The target is a transport-associated protein from Planctomycetales, possibly a single domain of it: MQTLEVTLEERIGVAADDNPYLNGQAISLDNTSQRVVVRGVVTSYYEKQMAQETLLRIDGVESVENHLEVMRRRAR

The starting antibody Fv, with its heavy (HC) and light (LC) chains each numbered sequentially: VH: EVQLVESGGGLVKPGGSLKLSCAASGFTFEDYFMSWVRQTPEKRLEWVAMIEDIDSYPYYPDSVKGRFTISRDNAKNTLYLQMSSLRSEDTAMYYCARDLTPLYFQYWGQGTLVTVSA VL: DIQMTQSPASQSASLGESVTITCLASQTIYFFLAWYQQKPGKSPQLLIYAASNLADGVPSRFSGSGSGTKFSFKISSLQAEDFVSYYCQQAFTPPATFGGGTKLEIK

Computed backbone of the complex, before any changes:
């Protein structure tokens, strides 16, 4: 029995639920360019980069527009 | 061509201090996370510190936290590691690394040797 | 901290053979794994990042696979220069941690 092919949107949704660097972020797919746009708030530039790396690993994602805002928590 | 050149290693007694430098060239230094990684005499590799590109926020393992300080001077294209309260287990070859993305150490210098011995 | 268990510690092989090195993580690291080569007297060199992506300039005879907790590194058609040491490293979360290494020796 063949399994049904999983759409890119579904693969992104699964990755976002399963990966701590994407959980809670707003992710959208640009249908015209296979570009993923991510928005939200993270607390470090480390987390911002890790979100981008996670999205780029998804089969079918060719580019990422990273609009995550870094809002570092109080350092003391 | 990307080059990383460490300096400042040497022999120091336990409890002593040492400051390592890493001169960087061949790339836009301020755009990269940078790390220090050490290799012990037993050939174990240990990550020691990482510093972010934009706000220079540092990261450390518990083994060196409070004793080591990573810093960078983007105007001089130089990465630093200030070491204090040195212990014999800090004896290692210390490498400067440019991260590809955080914690993926793409380019490494040749290393500078730190020996902590009574 | 995430422990990385690398096996074997040493491996003998002949030119032209293929070898596989294994790395096990003490908890999931998803795909955040790197492989390094280290020649005697030299610093390590990144071969593979994100479990399976070849770093720039790395020959295609090197490959990596796996996700979660079990990862494999394969060298196909061994060349003389490949008989050196290899390390895995998790890049999922600080502190970054390395496997104990594998020394590859010519038979």
């Amino acid at each position: 029995m063949q399994t049904l092919e999983v759409t890119l949107e579904e693969r992104i949704g699964v990755a976002a639920d399963d990966n701590p660097y994407l959980n809670g972020q707003a992710i959208s797919l640009d249908n015209t360019s296979q570009r993923v746009v991510v928005r939200g708030v993270v607390t470090s530039y480390y987390e911002k980069q890790m979100a981008q790396e996670t999205l780029l690993r998804i089969d079918g994602v060719e580019s990422v527009e990273n609009h995550l805002e870094v809002m570092r928590r109080r350092a003391r | 061509e990307v080059q990383l050149v460490e300096s400042g290693g040497g022999l120091v007694k336990p409890g002593g201090s040492l400051k390592l430098s890493c001169a960087a060239s061949g790339f836009t230094f301020e755009d990269y996370f940078m790390s220090w990684v050490r290799q012990t005499p037993e050939k174990r590799l240990e990550w020691v510190a990482m510093i972010e590109d934009i706000d220079s926020y540092p990261y450390y393992p518990d083994s060196v936290k409070g004793r080591f300080t990573i810093s960078r001077d983007n105007a001089k294209n130089t990465l630093y590691l200030q070491m204090s309260s040195l212990r014999s287990e800090d004896t290692a070859m210390y490498y400067c690394a440019r991260d590809l993305t955080p914690l993926y150490f793409q380019y490494w210098g040749q290393g500078t040797l730190v020996t902590v011995s009574a | 901290d995430i422990q990385m268990t690398q096996s074997p510690a040493s491996q003998s092989a002949s030119l032209g053979e293929s070898v596989t090195i294994t790395c096990l993580a003490s908890q999931t690291i998803y795909f955040f794994l790197a492989w390094y080569q280290q020649k005697p007297g030299k610093s390590p060199q990144l071969l593979i990042y994100a479990a399976s992506n070849l770093a720039d300039g790395v020959p295609s005879r090197f490959s990596g696979s796996g996700s979660g907790t079990k990862f494999s590194f394969k060298i196909s058609s061994l060349q003389a220069e490949d008989f050196v040491s290899y390390y895995c490293q998790q890049a999922f979360t600080p502190p970054a941690t390395f496997g104990g290494g594998t020394k590859l020796e010519i038979k």

All structures and outcomes here come from computation rather than measurement.

## Trial 1

The binder is changed by HC P102E + LC F31W, and the predicted result is impaired binding. HC P102 rests against target Y46, Q49 and M50, while LC F31 lies against target T54 and R57. The variant cannot be placed reliably, so its contacts are unknown. Glutamate may be a poor fit for a largely nonpolar patch, or tryptophan may be too large. The starting Fv remains the working design.

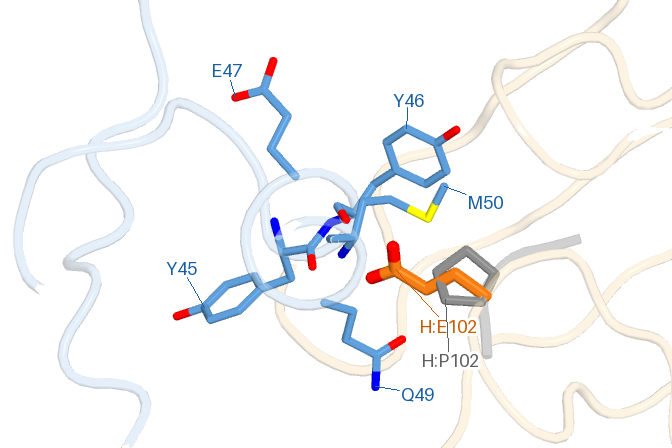
HC P102E overlaid on the earlier pose near target Y45, Y46, E47, Q49 and M50, with the old side chain gray, the new one orange and the target blue. Each close-up shows one of several predicted models, with close polar atoms joined by dashes; the text follows the consensus of the predictions, so the two can differ.

## Trial 2

With HC D55T, predicted binding stays put. The aspartate contacts target Y45 and forms a salt bridge with target R72, whereas threonine keeps only the Y45 contact. That bridge looks dispensable, perhaps because HC E52 also pairs with R72. The working design keeps D55.

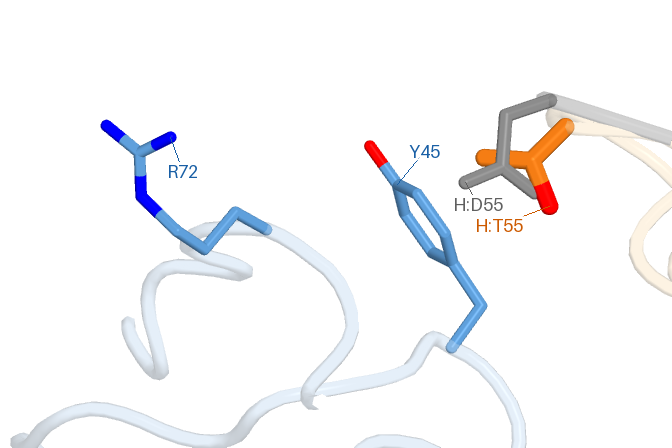
HC D55T with target Y45 and R72.

## Trial 3

With HC I54K + LC P94K in place, the target is predicted to be engaged better than by the working design. HC 54 lies against target Y45 and LC 94 against target Y46, both before and after, while LC F32 loses contact with target Y21. Lysine's long hydrocarbon stem can cover an aromatic ring and leave its charge in water, but the contacts show no clear source for the gain. Both replacements are carried forward.

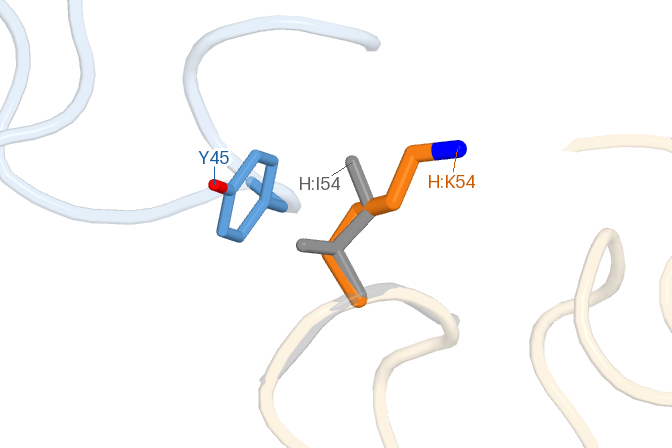
HC I54K with target Y45.

## Trial 4

Once LC F32Y + LC N53Y is introduced, the binder is predicted to be much weaker. LC F32 sits against target M50, and LC N53 has no consistent partner. Both replacements add bulk, but without a dependable model of the variant, neither can be blamed. The pair is dropped.

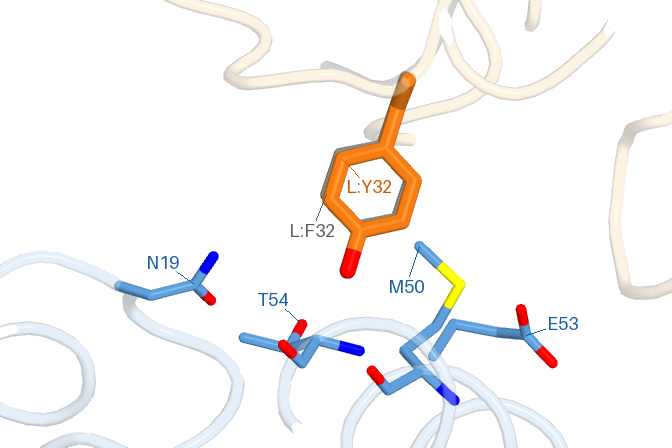
LC F32Y overlaid on the earlier pose near target N19, M50, E53 and T54.

## Trial 5

LC N53Y + LC P95V is expected to strengthen the complex. The new LC Y53 reaches target R57, which asparagine did not steadily contact. LC 95 has no stable target contact as either residue, and LC Y30 loses its packing against target D18. An aromatic ring suits arginine's flat, charged end, so tyrosine is the plausible contributor, although valine could act through loop shape. Both join the working design.

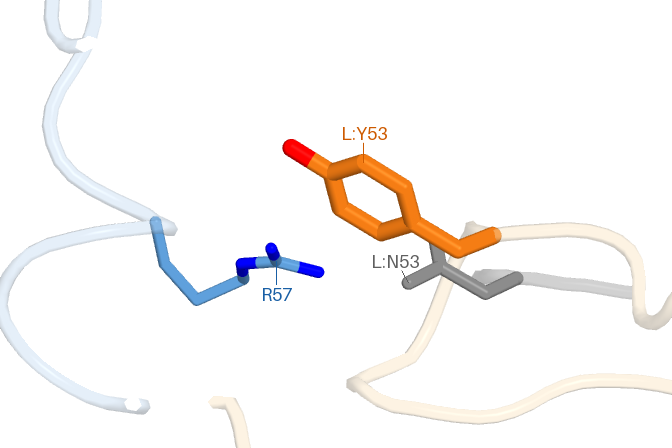
LC N53Y with target R57.

## Trial 6

The replacements are LC Y53D + LC A91V, and the predicted effect is poorer binding. Aspartate only grazes target R57, with no salt bridge despite its charge. LC 91 goes from brushing target M50 to brushing both Y46 and M50. Elsewhere, LC Y30 regains its packing against target D18, and the LC A50 backbone hydrogen-bonds to R57. These gains may not make up for the lost ring, or valine may crowd its loop. Neither replacement is kept.

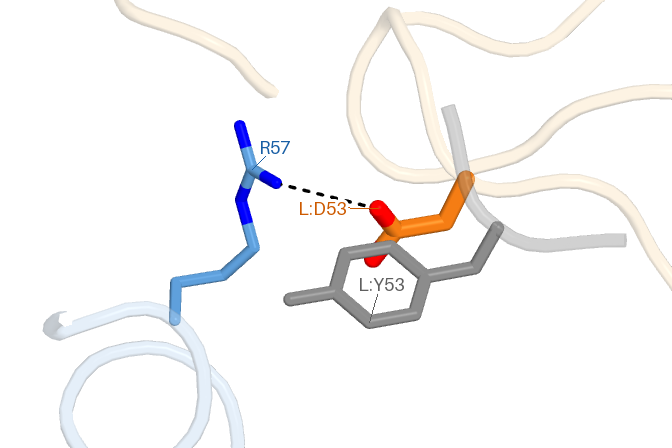
LC Y53D with target R57.

## Trial 7

For HC E52W + HC Y57W, predicted binding goes down sharply. HC E52 hydrogen-bonds to the backbone of target Y45 and Y46, rests against Y45 and forms a salt bridge with target R72. HC Y57 also lies against R72. The variant gives no trustworthy structure, but tryptophan cannot reproduce a carboxylate's interactions, making position 52 the likelier problem. The working design stands.

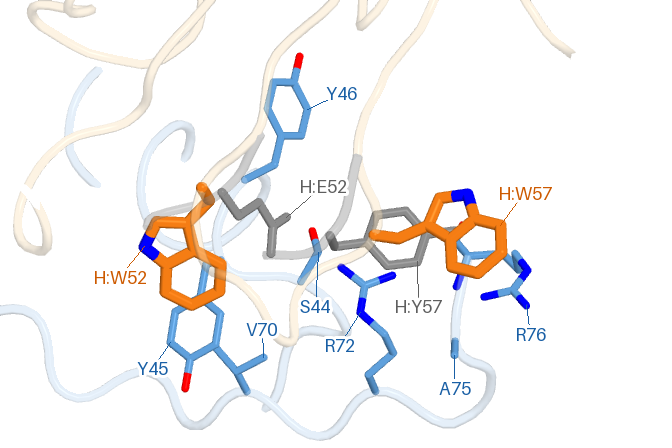
HC E52W + HC Y57W overlaid on the earlier pose near target S44, Y45, Y46, V70, R72, A75 and R76.

## Trial 8

With LC Y30I in place, the target is predicted to be engaged about as well as before. Tyrosine hydrogen-bonds to the backbone of target D18 and contacts target P20, while isoleucine settles against target N19 instead. This patch seems to accept either set of contacts. LC Y30 stays.

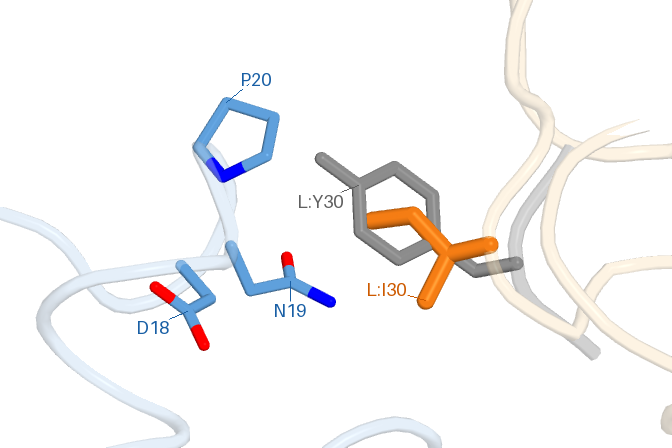
LC Y30I with target D18, N19 and P20.

## Trial 9

Once HC T101R + LC F31N is introduced, the modelled binder becomes weaker. Arginine makes fuller contact with target E53 than threonine did, though without a salt bridge, and the LC K94 backbone gains a hydrogen bond to target Y46. At LC 31, asparagine loses target T54 and only skims R57. Removing the ring's coverage of that helix is a reasonable explanation, but it is not tested alone. Both are discarded.

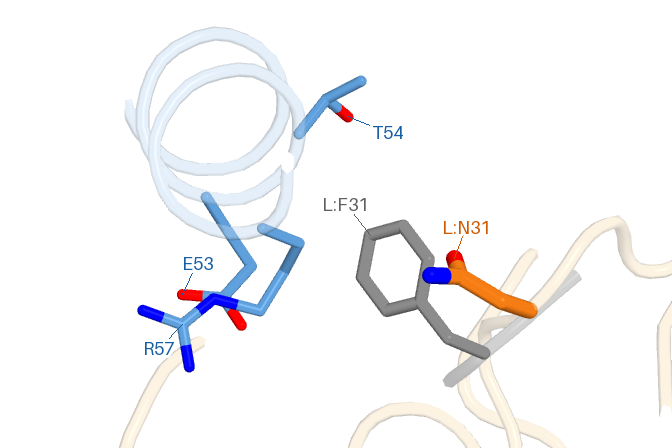
LC F31N with target E53, T54 and R57.

## Trial 10

HC D53S + LC Y53N is expected to weaken the complex. HC 53 has only marginal contact with target Y45 either way. Restoring asparagine at LC 53 removes the ring from target R57, and LC A50 trades its packing against R57 for a backbone hydrogen bond. As in trial 6, this suggests that R57 prefers being covered, though serine may share the blame. The working design is unchanged.

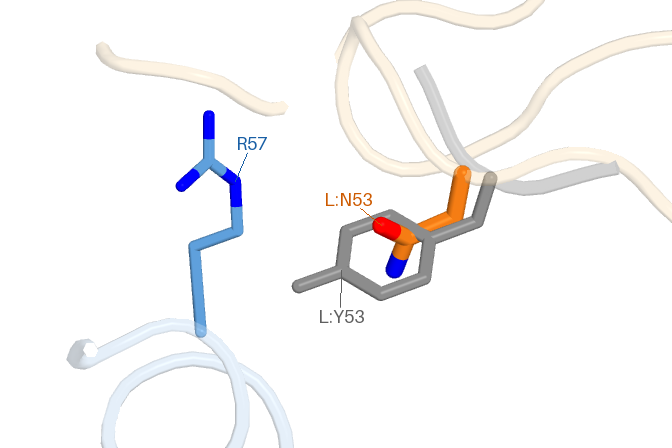
LC Y53N with target R57.

## Trial 11

The binder is changed by HC F33R + LC Y49I, and a large predicted impairment follows. HC F33 nestles against target Y45, Y46 and Q49, while the framework residue LC Y49 just reaches target R57. The variant's binding mode is uncertain. Putting a charge into that aromatic cluster could be costly, as could disturbing the framework. Neither is retained.

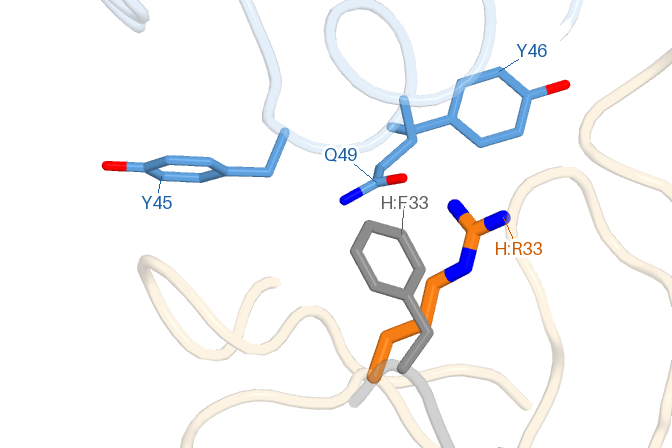
HC F33R overlaid on the earlier pose near target Y45, Y46 and Q49.

## Trial 12

With HC F33W alone, predicted binding falls steeply. Tryptophan still contacts target Y45 and Y46 but loses Q49. HC E52 also loses its hydrogen bond to the Y46 backbone, although the LC T93 backbone gains one to Y46. Aromatic character is apparently not enough, and the larger ring probably upsets a close fit. HC F33 stays.

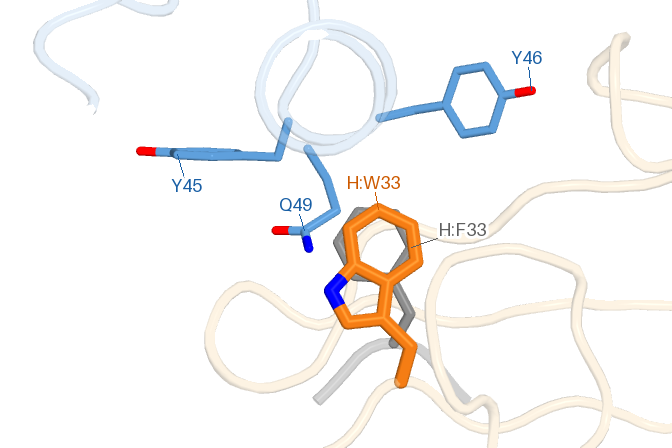
HC F33W with target Y45, Y46 and Q49.

## Trial 13

With LC Y49E + LC F92H in place, the target is predicted to be engaged far worse. Glutamate turns a faint contact with target R57 into a salt bridge. Histidine keeps phenylalanine's packing against target P20 and Y21 and hydrogen-bonds to Y21, but the backbone bonds from LC 92 to Y21 and Y46 disappear.

Losses spread further: HC F33 leaves target Q49, LC F31 leaves R57, and LC Y30 loses its bond to the target D18 backbone. One new salt bridge does not seem to pay for this wider loosening. The pair is dropped.

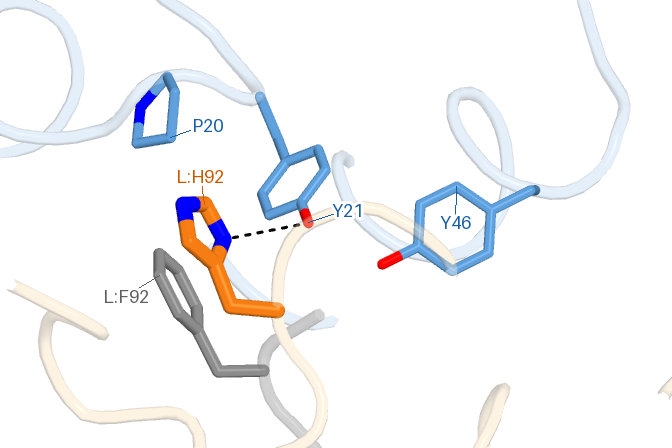
LC F92H with target P20, Y21 and Y46.

## Trial 14

Once HC D53T + LC Y53F is introduced, the binder is predicted to be weaker. Threonine brushes target Y45 as aspartate did, and phenylalanine lies against target R57 as tyrosine did, so the contacts do not explain the decline. The tyrosine hydroxyl may matter, or threonine may suit the HC loop poorly. Neither is carried forward.

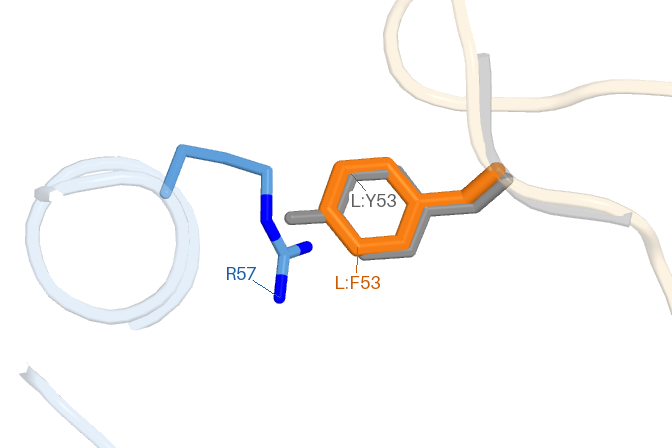
LC Y53F with target R57.

## Trial 15

LC F32Y alone is expected to strengthen the complex. The ring keeps its contacts with target Y21 and M50, and the added hydroxyl hydrogen-bonds to target N19 and T54. Gaining polar partners without giving up packing probably explains the improvement, and LC Y32 enters the working design.

The same two tyrosines, LC Y32 and Y53, fared badly together in trial 4. The only sequence difference now is LC P95V, so the earlier result may reflect loop context or an uncertain prediction.

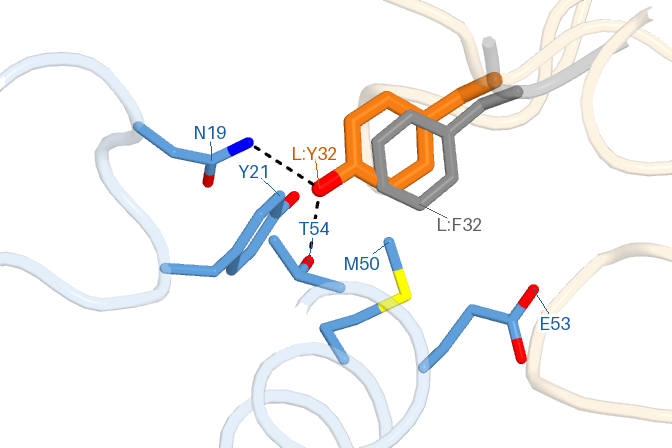
LC F32Y with target N19, Y21, M50, E53 and T54.

## Trial 16

The replacements are HC E52W + LC Y30L, and predicted binding is severely impaired. They remove the glutamate that holds target Y45, Y46 and R72, along with the tyrosine that contacts target D18 and P20. No reliable complex emerges. Since LC 30 tolerated isoleucine and HC E52W also featured in trial 7, suspicion falls on the tryptophan. Both are discarded.

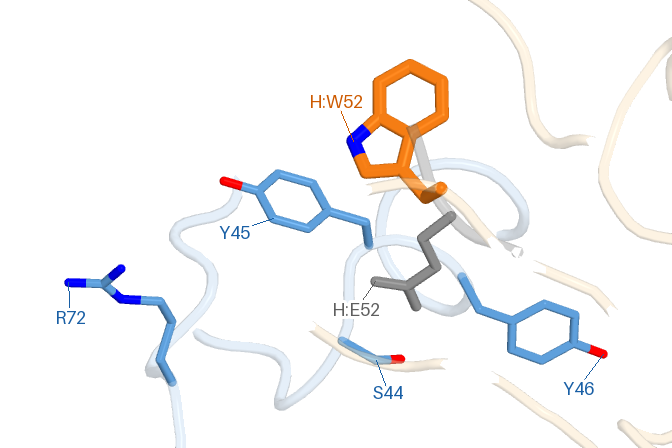
HC E52W overlaid on the earlier pose near target S44, Y45, Y46 and R72.

## Trial 17

With HC D53N, predicted binding is about the same. Both side chains sit at the fringe of target Y45, and the negative charge appears unnecessary. This does not clear serine or threonine in trials 10 and 14, since asparagine preserves aspartate's shape more closely. HC D53 is retained.

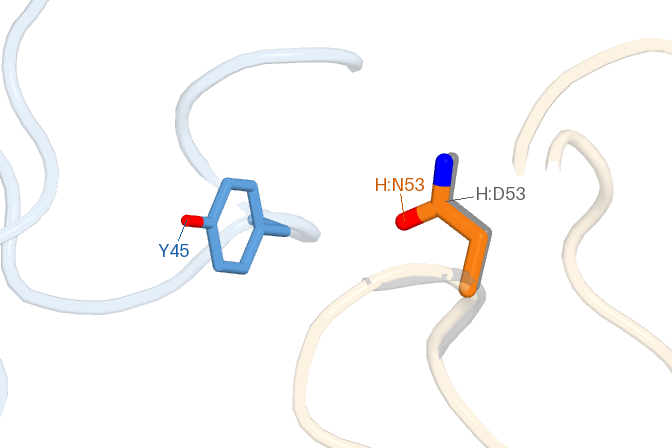
HC D53N with target Y45.

## The final design

The best design comes from trial 15 and carries HC I54K + LC F32Y + LC N53Y + LC P94K + LC P95V. It is predicted to bind far better than the starting Fv, with a confidently modelled interface.

Final sequence: VH: EVQLVESGGGLVKPGGSLKLSCAASGFTFEDYFMSWVRQTPEKRLEWVAMIEDKDSYPYYPDSVKGRFTISRDNAKNTLYLQMSSLRSEDTAMYYCARDLTPLYFQYWGQGTLVTVSA VL: DIQMTQSPASQSASLGESVTITCLASQTIYFYLAWYQQKPGKSPQLLIYAASYLADGVPSRFSGSGSGTKFSFKISSLQAEDFVSYYCQQAFTKVATFGGGTKLEIK

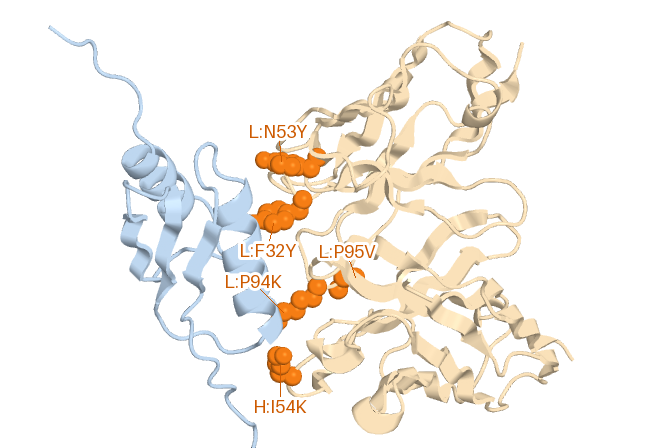
The final complex, with the target pale blue, the binder pale orange and side chains that differ from the start as orange spheres.

## What this target wants

Around target Y45 and Y46, the predictions favor a close fit: phenylalanine at HC 33, glutamate at HC 52 to hold the target backbone and R72, and proline at HC 102. Of these, only HC 33 was tested alone. Lysines at HC 54 and LC 94 are favored as a pair.

On the light chain, the clearest preference is tyrosine at LC 32, which covers target Y21 and M50 while bonding to N19 and T54. Paired trials also point to LC F31 and LC Y53 against target R57, the latter introduced with LC V95, and to LC F92 against target P20 and Y21. LC 30, HC 53 and HC 55 each tolerate at least one alternative.

The predictions argue against tryptophan at HC 33 and probably HC 52, and against swapping the rings around target R57 for small polar or acidic side chains, even when a salt bridge forms.